The binder covers a patch of β-strands and adjoining loops on a single-strand binding protein from the rust fungi (Pucciniales). Arginines and lysines are scattered across this surface, among exposed hydrophobic side chains. The binder is a 63-residue helical miniprotein that lays its first helix along the strands. Every structure and binding effect described here comes from a model that predicts the complex and assesses its interface; nothing is measured.

Target sequence: MSAPLSRGLSHTVRSSIQRNPIQTISTRNYARLTLIGNLVQDARVIERGGDKEPMVALKVATADPLGREAREAGKEPTSSFHDVLSFNAGLNKYLAEFKKGSLVHVQADVRMQPQEQNDPSNYQPAVVRLTLREINKLRNPKTE

Starting binder: HNYTERELEDLEYFAYLIIWRLLEQGVEIKVSKADRILDIVREMGPYAPFDDMMEAVREFLAQ

The two are predicted to dock like this:
């Protein structure tokens, strides 16, 4: 369906290996985020208005790395939760069947959306925006 | 408002993130409301505080 990862990697690799008098570097900036983690709920299908195909929302949990002191104390890692939205109709038909606990490998476009600062005593942090580009299910859930 | 294509995509993302968050909170949202919610988010713009967007949508749904 979508194949953005392999296409992007192929285009950038050629410049770093084949030396010419002026190295060609991609002029297009981008940001991608890779996640490997578990769905904390079933994939959520959300209908769109008009003739648009549904979108899908995913919530992915990843374990936060522990520092050395916490590991030596036997503490369990906390989790980070990532909201990833998909507007790709082809992928969404596949995604709609993903169940809580599935282990997934996600590639997402990432944007940090700044917000107006209307109150100097109440900082408004940027909103993280993740848009699904690729996903593979690595493992079905066993038990919850 | 003269939004770039990218800003229009951002606004649609925020509209559906808001819809999802409200659905998770138990708010009922009919699909017929989705385009109006998108219009509200577009009227506020991509830099409006997210909590203000959420409140505006809640007020719309309470009508």
């Amino acid at each position: 369906m979508s194949a953005p990862l392999s296409r992007g990697l192929s285009h950038t690799v050629r410049s770093s290996i084949q030396r010419n008098p002026i190295q060609t570097i991609s002029t297009r900036n981008y940001a991608r985020l890779t996640l490997i983690g578990n769905l904390v709920q079933d994939a959520r299908v959300i209908e769109r208005g008009g003739d648009k195909e549904p979108m899908v929302a995913l919530k992915v949990a990843t374990a936060d790395p522990l520092g050395r002191e916490a590991r030596e104390a036997g503490k369990e890692p906390t989790s980070s939760f990532h909201d990833v939205l998909s507007f790709n109709a082809g992928l969404n038909k596949y995604l709609a069947e993903f169940k809580k606990g599935s282990l997934v490998h996600v590639q997402a476009d990432v944007r940090m959306q700044p917000q107006e600062q209307n109150d100097p005593s109440n900082y408004q942090p940027a909103v993280v925006r993740l848009t699904l580009r690729e996903i593979n299910k690595l493992r079905n859930p066993k038990t919850e | 408002h003269n939004y770039t294509e990218r800003e229009l995509e951002d606004l649609e993302y925020f509209a559906y993130l808001i819809i999802w968050r409200l659905l998770e909170q138990g708010v009922e949202i009919k699909v017929s409301k989705a385009d109006r919610i998108l219009d509200i988010v577009r009227e506020m713009g991509p830099y409006a505080p997210f909590d203000d967007m959420m409140e505006a949508v809640r007020e719309f749904l309470a009508q």

Each mutant is made from, and compared with, the current lead, meaning the best design so far.

What does Y13W do in the binder's first helix? It is predicted to strengthen binding, and this mutant becomes the current lead. Like the tyrosine, Trp13 rests against target Leu85, Arg129 and Leu130 and hydrogen-bonds to the Leu130 backbone. The larger ring plausibly covers this patch more fully, and binder Glu12 also gains contact with target Phe87.

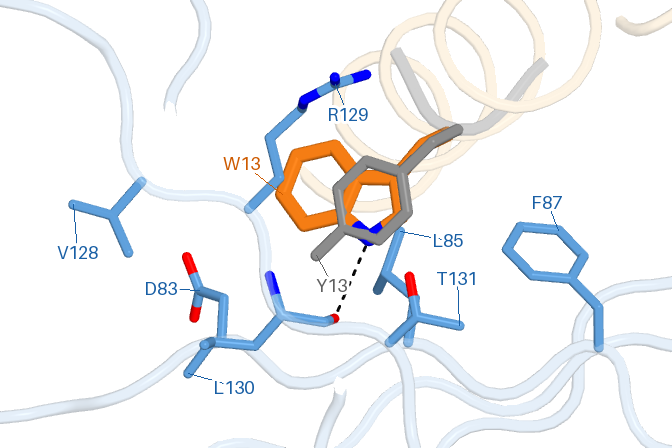
Y13W, with the old side chain in gray, the new one in orange, and target residues including Leu85, Arg129 and Leu130 in blue. The close-ups each come from a single predicted structure, whose polar contacts are dashed; the text goes by what most predictions agree on, which may be fewer bonds.

How does L23Q fare, farther along that helix? It underperforms in silico. Leu23 lies against target Arg44 and Ile46, whereas Gln23 hydrogen-bonds to Arg44 and loses Ile46. An exposed hydrogen bond, which must compete with water, probably does not repay the lost hydrophobic contact.

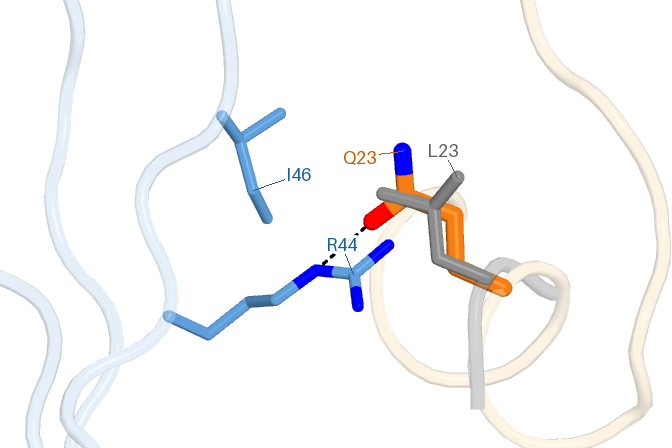
L23Q beside target Arg44 and Ile46.

What about P46H, in the loop before the binder's third helix? The substitution is computed to be unfavorable. The backbone hydrogen bond to target Gln113 survives, so local contacts do not explain the result. Binder Val31 loses touch with target Arg48 elsewhere, and the loop may miss proline's rigidity.

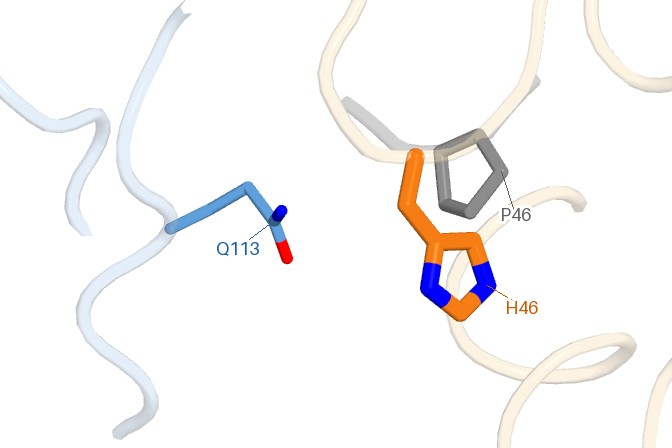
P46H next to target Gln113.

Does lengthening an acid in the first helix, with D10E, matter? This mutant is inferior by the score. Glu10 keeps the salt bridges that Asp10 makes with target Arg111 and Arg129. The contacts offer no explanation, though a longer, more flexible side chain may cost more to hold in place.

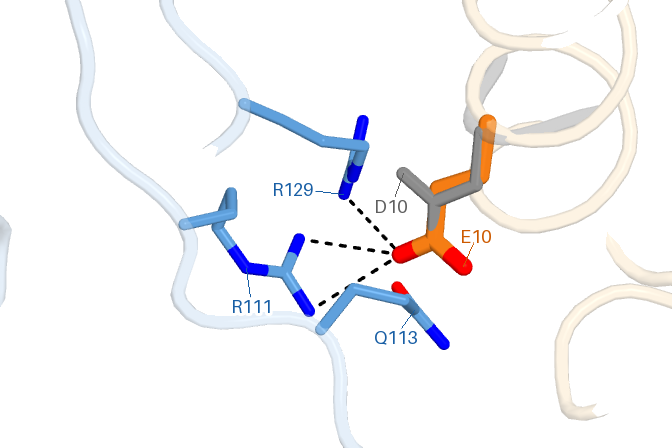
D10E with target Arg111, Gln113 and Arg129.

What follows from R6E, a charge reversal early in the first helix? Predicted binding is about the same, and the substitution is not kept. Binder Arg6 sits close to the like-charged target Arg111, and Glu6 turns that encounter into a salt bridge. Perhaps this adds little because Arg111 already pairs with binder Asp10.

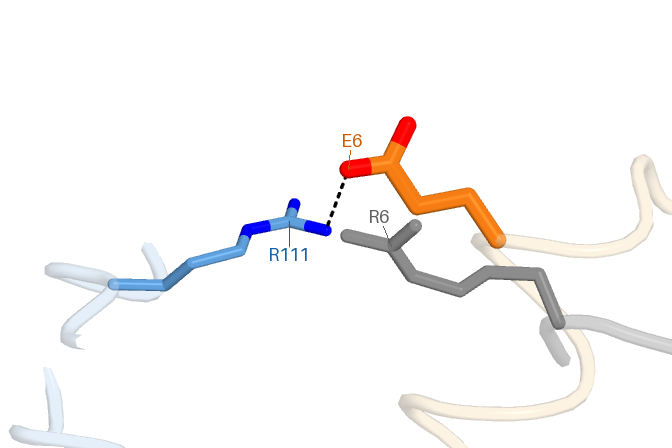
R6E alongside target Arg111.

How does the first helix take E12V? The mutant is expected to be a much weaker binder. Glu12 forms salt bridges with target Arg48 and Lys52 and leans on Phe87, while valine retains only the Phe87 contact. Binder Asp35 picks up Lys52, but that apparently cannot replace the original charge pairing.

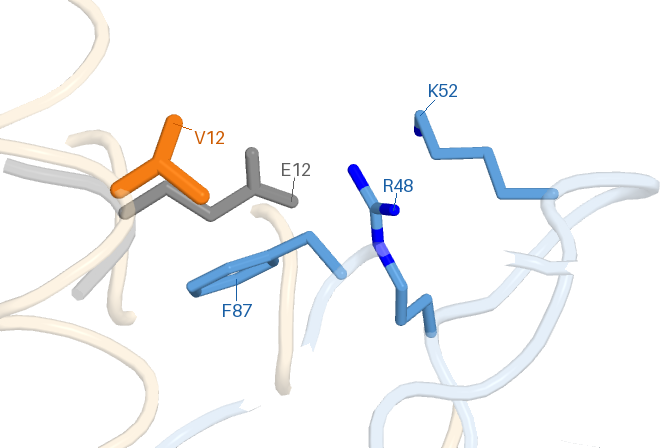
E12V among target Arg48, Lys52 and Phe87.

What happens with E24P, near the end of the first helix? It is computed to be roughly neutral, so the current lead stands. Glu24's hydrogen bond to target Gln41 gives way to a backbone hydrogen bond with Arg44. Binder Trp20 gains a hydrogen bond to target Asp83, while binder Trp13 loses its bond to target Leu130, so gains and losses may cancel.

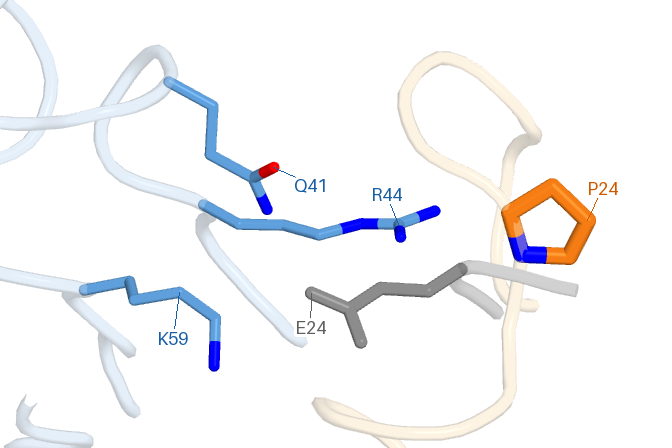
E24P with target Gln41, Arg44 and Lys59.

And E12Q, which keeps glutamate's shape without its charge? It is predicted to weaken binding sharply. Gln12 still touches target Phe87 and hydrogen-bonds to Arg48, but the salt bridges to Arg48 and Lys52 are gone. Because the size barely changes, this points to the negative charge as the important feature.

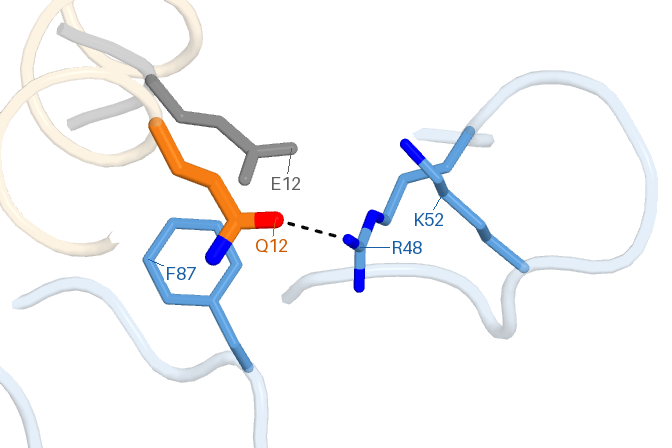
E12Q near target Arg48, Lys52 and Phe87.

What does D35Y do in the second helix? It underperforms the current lead in silico. Asp35 only grazes target Gly49, whereas tyrosine settles against it and hydrogen-bonds to the Gly50 backbone. However, binder Val31 loses contact with target Glu47 and Arg48, suggesting that the ring disturbs the fit along this target loop.

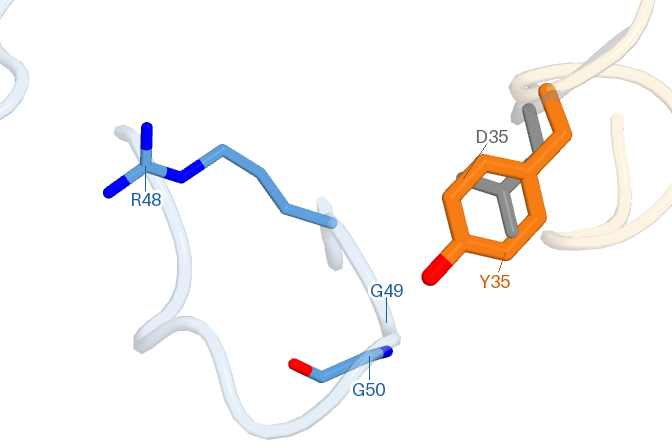
D35Y by target Arg48, Gly49 and Gly50.

How does R6Y, an aromatic early in the first helix, compare? It is inferior by the score. Tyr6 leaves target Arg111 and hydrogen-bonds to target Arg28 instead. Neither this substitution nor R6E gains from removing the like-charge pairing, so that repulsion seems to cost little; why tyrosine does worse is unclear.

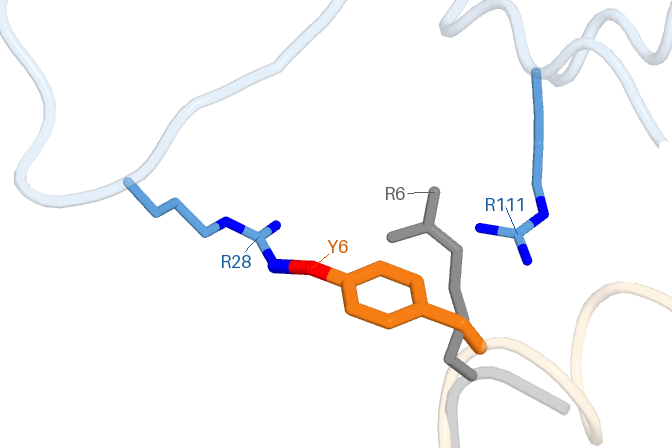
R6Y with target Arg28 and Arg111.

What of E12I, a larger branched side chain than valine? It is computed to be strongly unfavorable. Ile12 cannot pair with target Arg48 or Lys52 and makes only glancing contact with Phe87. Valine, glutamine and isoleucine all remove the charge, the likeliest common cause of their large predicted losses.

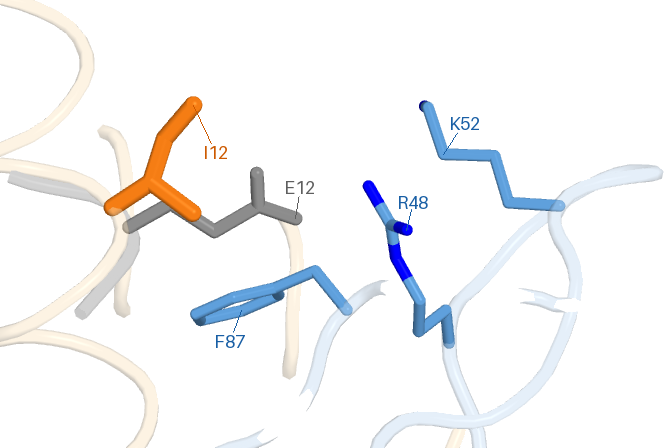
E12I beside target Arg48, Lys52 and Phe87.

What comes of Y16L, in the middle of the first helix? This mutant is expected to be a far weaker binder. Tyr16 nestles among target Ile46, Arg48, Met55 and Phe87, and leucine no longer reaches Ile46. Binder Glu12 also loses target Phe87, and binder Trp13 its hydrogen bond to target Leu130. The ring may both fill this site and seat the surrounding helix.

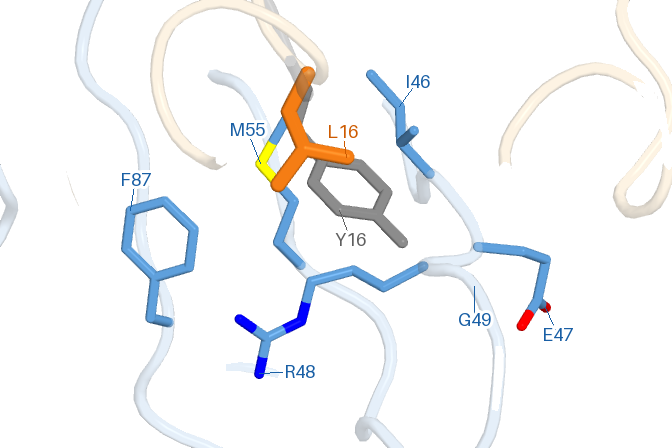
Y16L amid target residues including Ile46, Arg48, Met55 and Phe87.

How does the binder's loop respond to P46E? The mutant underperforms badly in silico. Glu46 forms a salt bridge with target Arg111, but the backbone hydrogen bond to Gln113 disappears. Histidine keeps that bond and suffers less, which suggests that both proline's shape and the backbone contact matter.

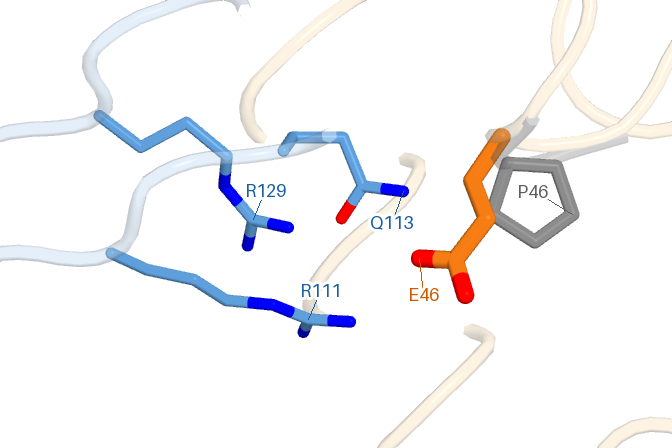
P46E with target Arg111, Gln113 and Arg129.

Does enlarging a ring in the first helix, with F14W, change anything? The mutant is about level by the score and is not carried forward. Trp14 meets target Gln113 and Val127 just as phenylalanine does, so the extra bulk appears to find nothing new.

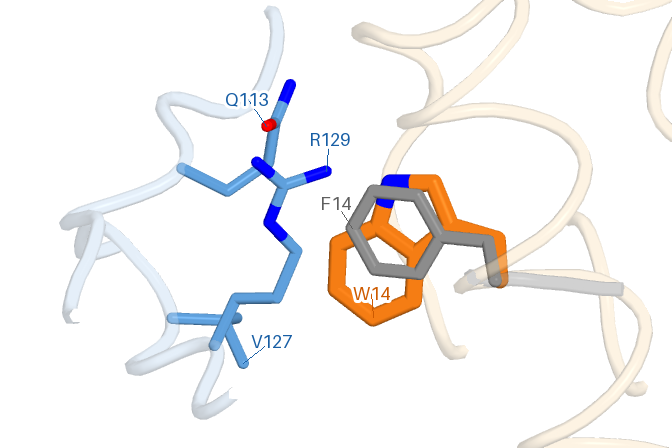
F14W near target Gln113, Val127 and Arg129.

What about shrinking a ring in that helix, with W20F? It is predicted to strengthen binding, making Y13W/W20F the current lead. Phe20 keeps tryptophan's contacts with target Arg44, Ala57, Leu58, Lys59 and Asp83, gives up Ile46 and Leu85, and adds Gln41. Binder Ile19 now covers target Ile46. The smaller ring may let the helix settle more comfortably, even though binder Trp13 loses its hydrogen bond to target Leu130. Binder Val31 also parts from target Arg48, so that loss alone is unlikely to explain earlier setbacks.

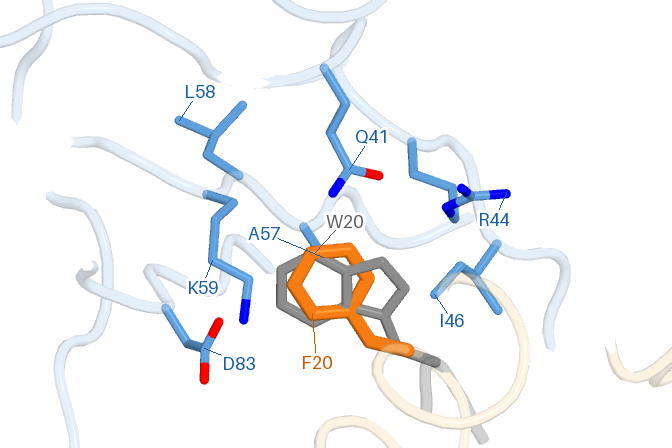
W20F among target residues including Gln41, Arg44, Ala57, Lys59 and Asp83.

What happens when F14L removes a ring from the first helix? Predicted binding is essentially unchanged, and Phe14 stays. In the current lead it touches target Gln113, Val127 and Arg129, while leucine reaches only Gln113. Binder Phe50 gains contact with Val127, which may compensate.

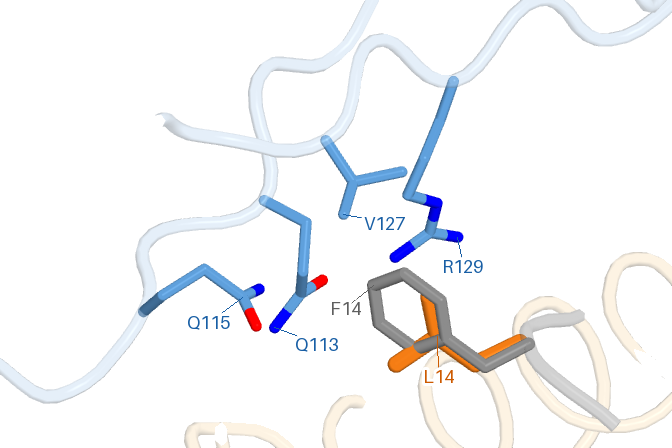
F14L with target Gln113, Gln115, Val127 and Arg129.

How does A34M fare in the second helix? It is computed to be unfavorable. Ala34 has no consistent contact with the target, and methionine merely brushes target Ile46, Glu47 and Arg48. Meanwhile binder Glu12 loses its salt bridge to Arg48, a plausible cause given how sensitive position 12 is.

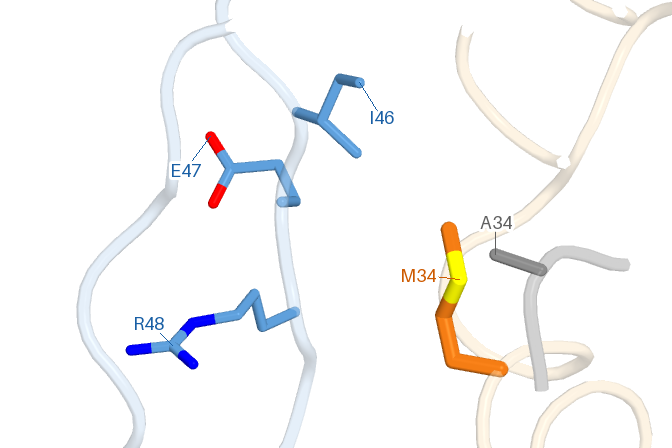
A34M beside target Ile46, Glu47 and Arg48.

The best design overall is Y13W/W20F, which is far superior to the starting binder by the score and has a confidently predicted interface.

Final binder: HNYTERELEDLEWFAYLIIFRLLEQGVEIKVSKADRILDIVREMGPYAPFDDMMEAVREFLAQ

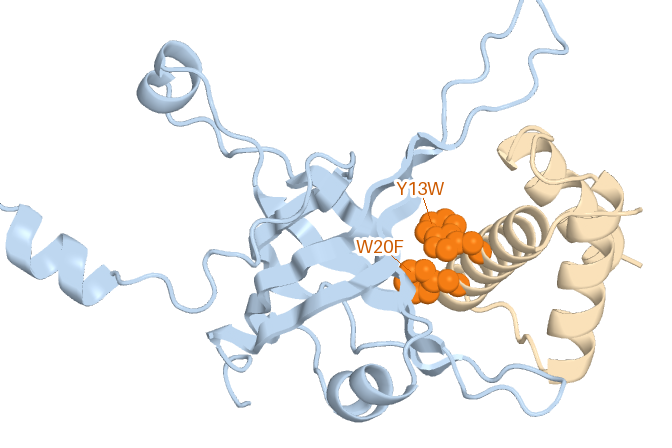
The final complex, with the target in pale blue, the binder in pale orange, and the substituted Trp13 and Phe20 as orange spheres.

For this target, the predictions favor a helix that combines well-placed acids with aromatic rings sized to their sites. Binder position 12 needs a negative charge facing target Arg48 and Lys52, and position 10 prefers aspartate to glutamate against target Arg111 and Arg129. Over the strands, the favored binder rings are tryptophan at 13, tyrosine at 16 and phenylalanine at 20, with a hydrophobic leucine at 23. In the binder's loop, proline is favored at 46, where the backbone bonds to target Gln113.

Binder positions 14 and 24 tolerate the substitutions tried, and position 6 accepts glutamate but does less well with tyrosine. The predictions argue against neutralizing binder Glu12, shrinking Tyr16, replacing Pro46, making Leu23 polar, or adding bulk at positions 34 and 35. A new hydrogen bond or salt bridge is not enough by itself to improve predicted binding, especially when it comes at the expense of an existing contact.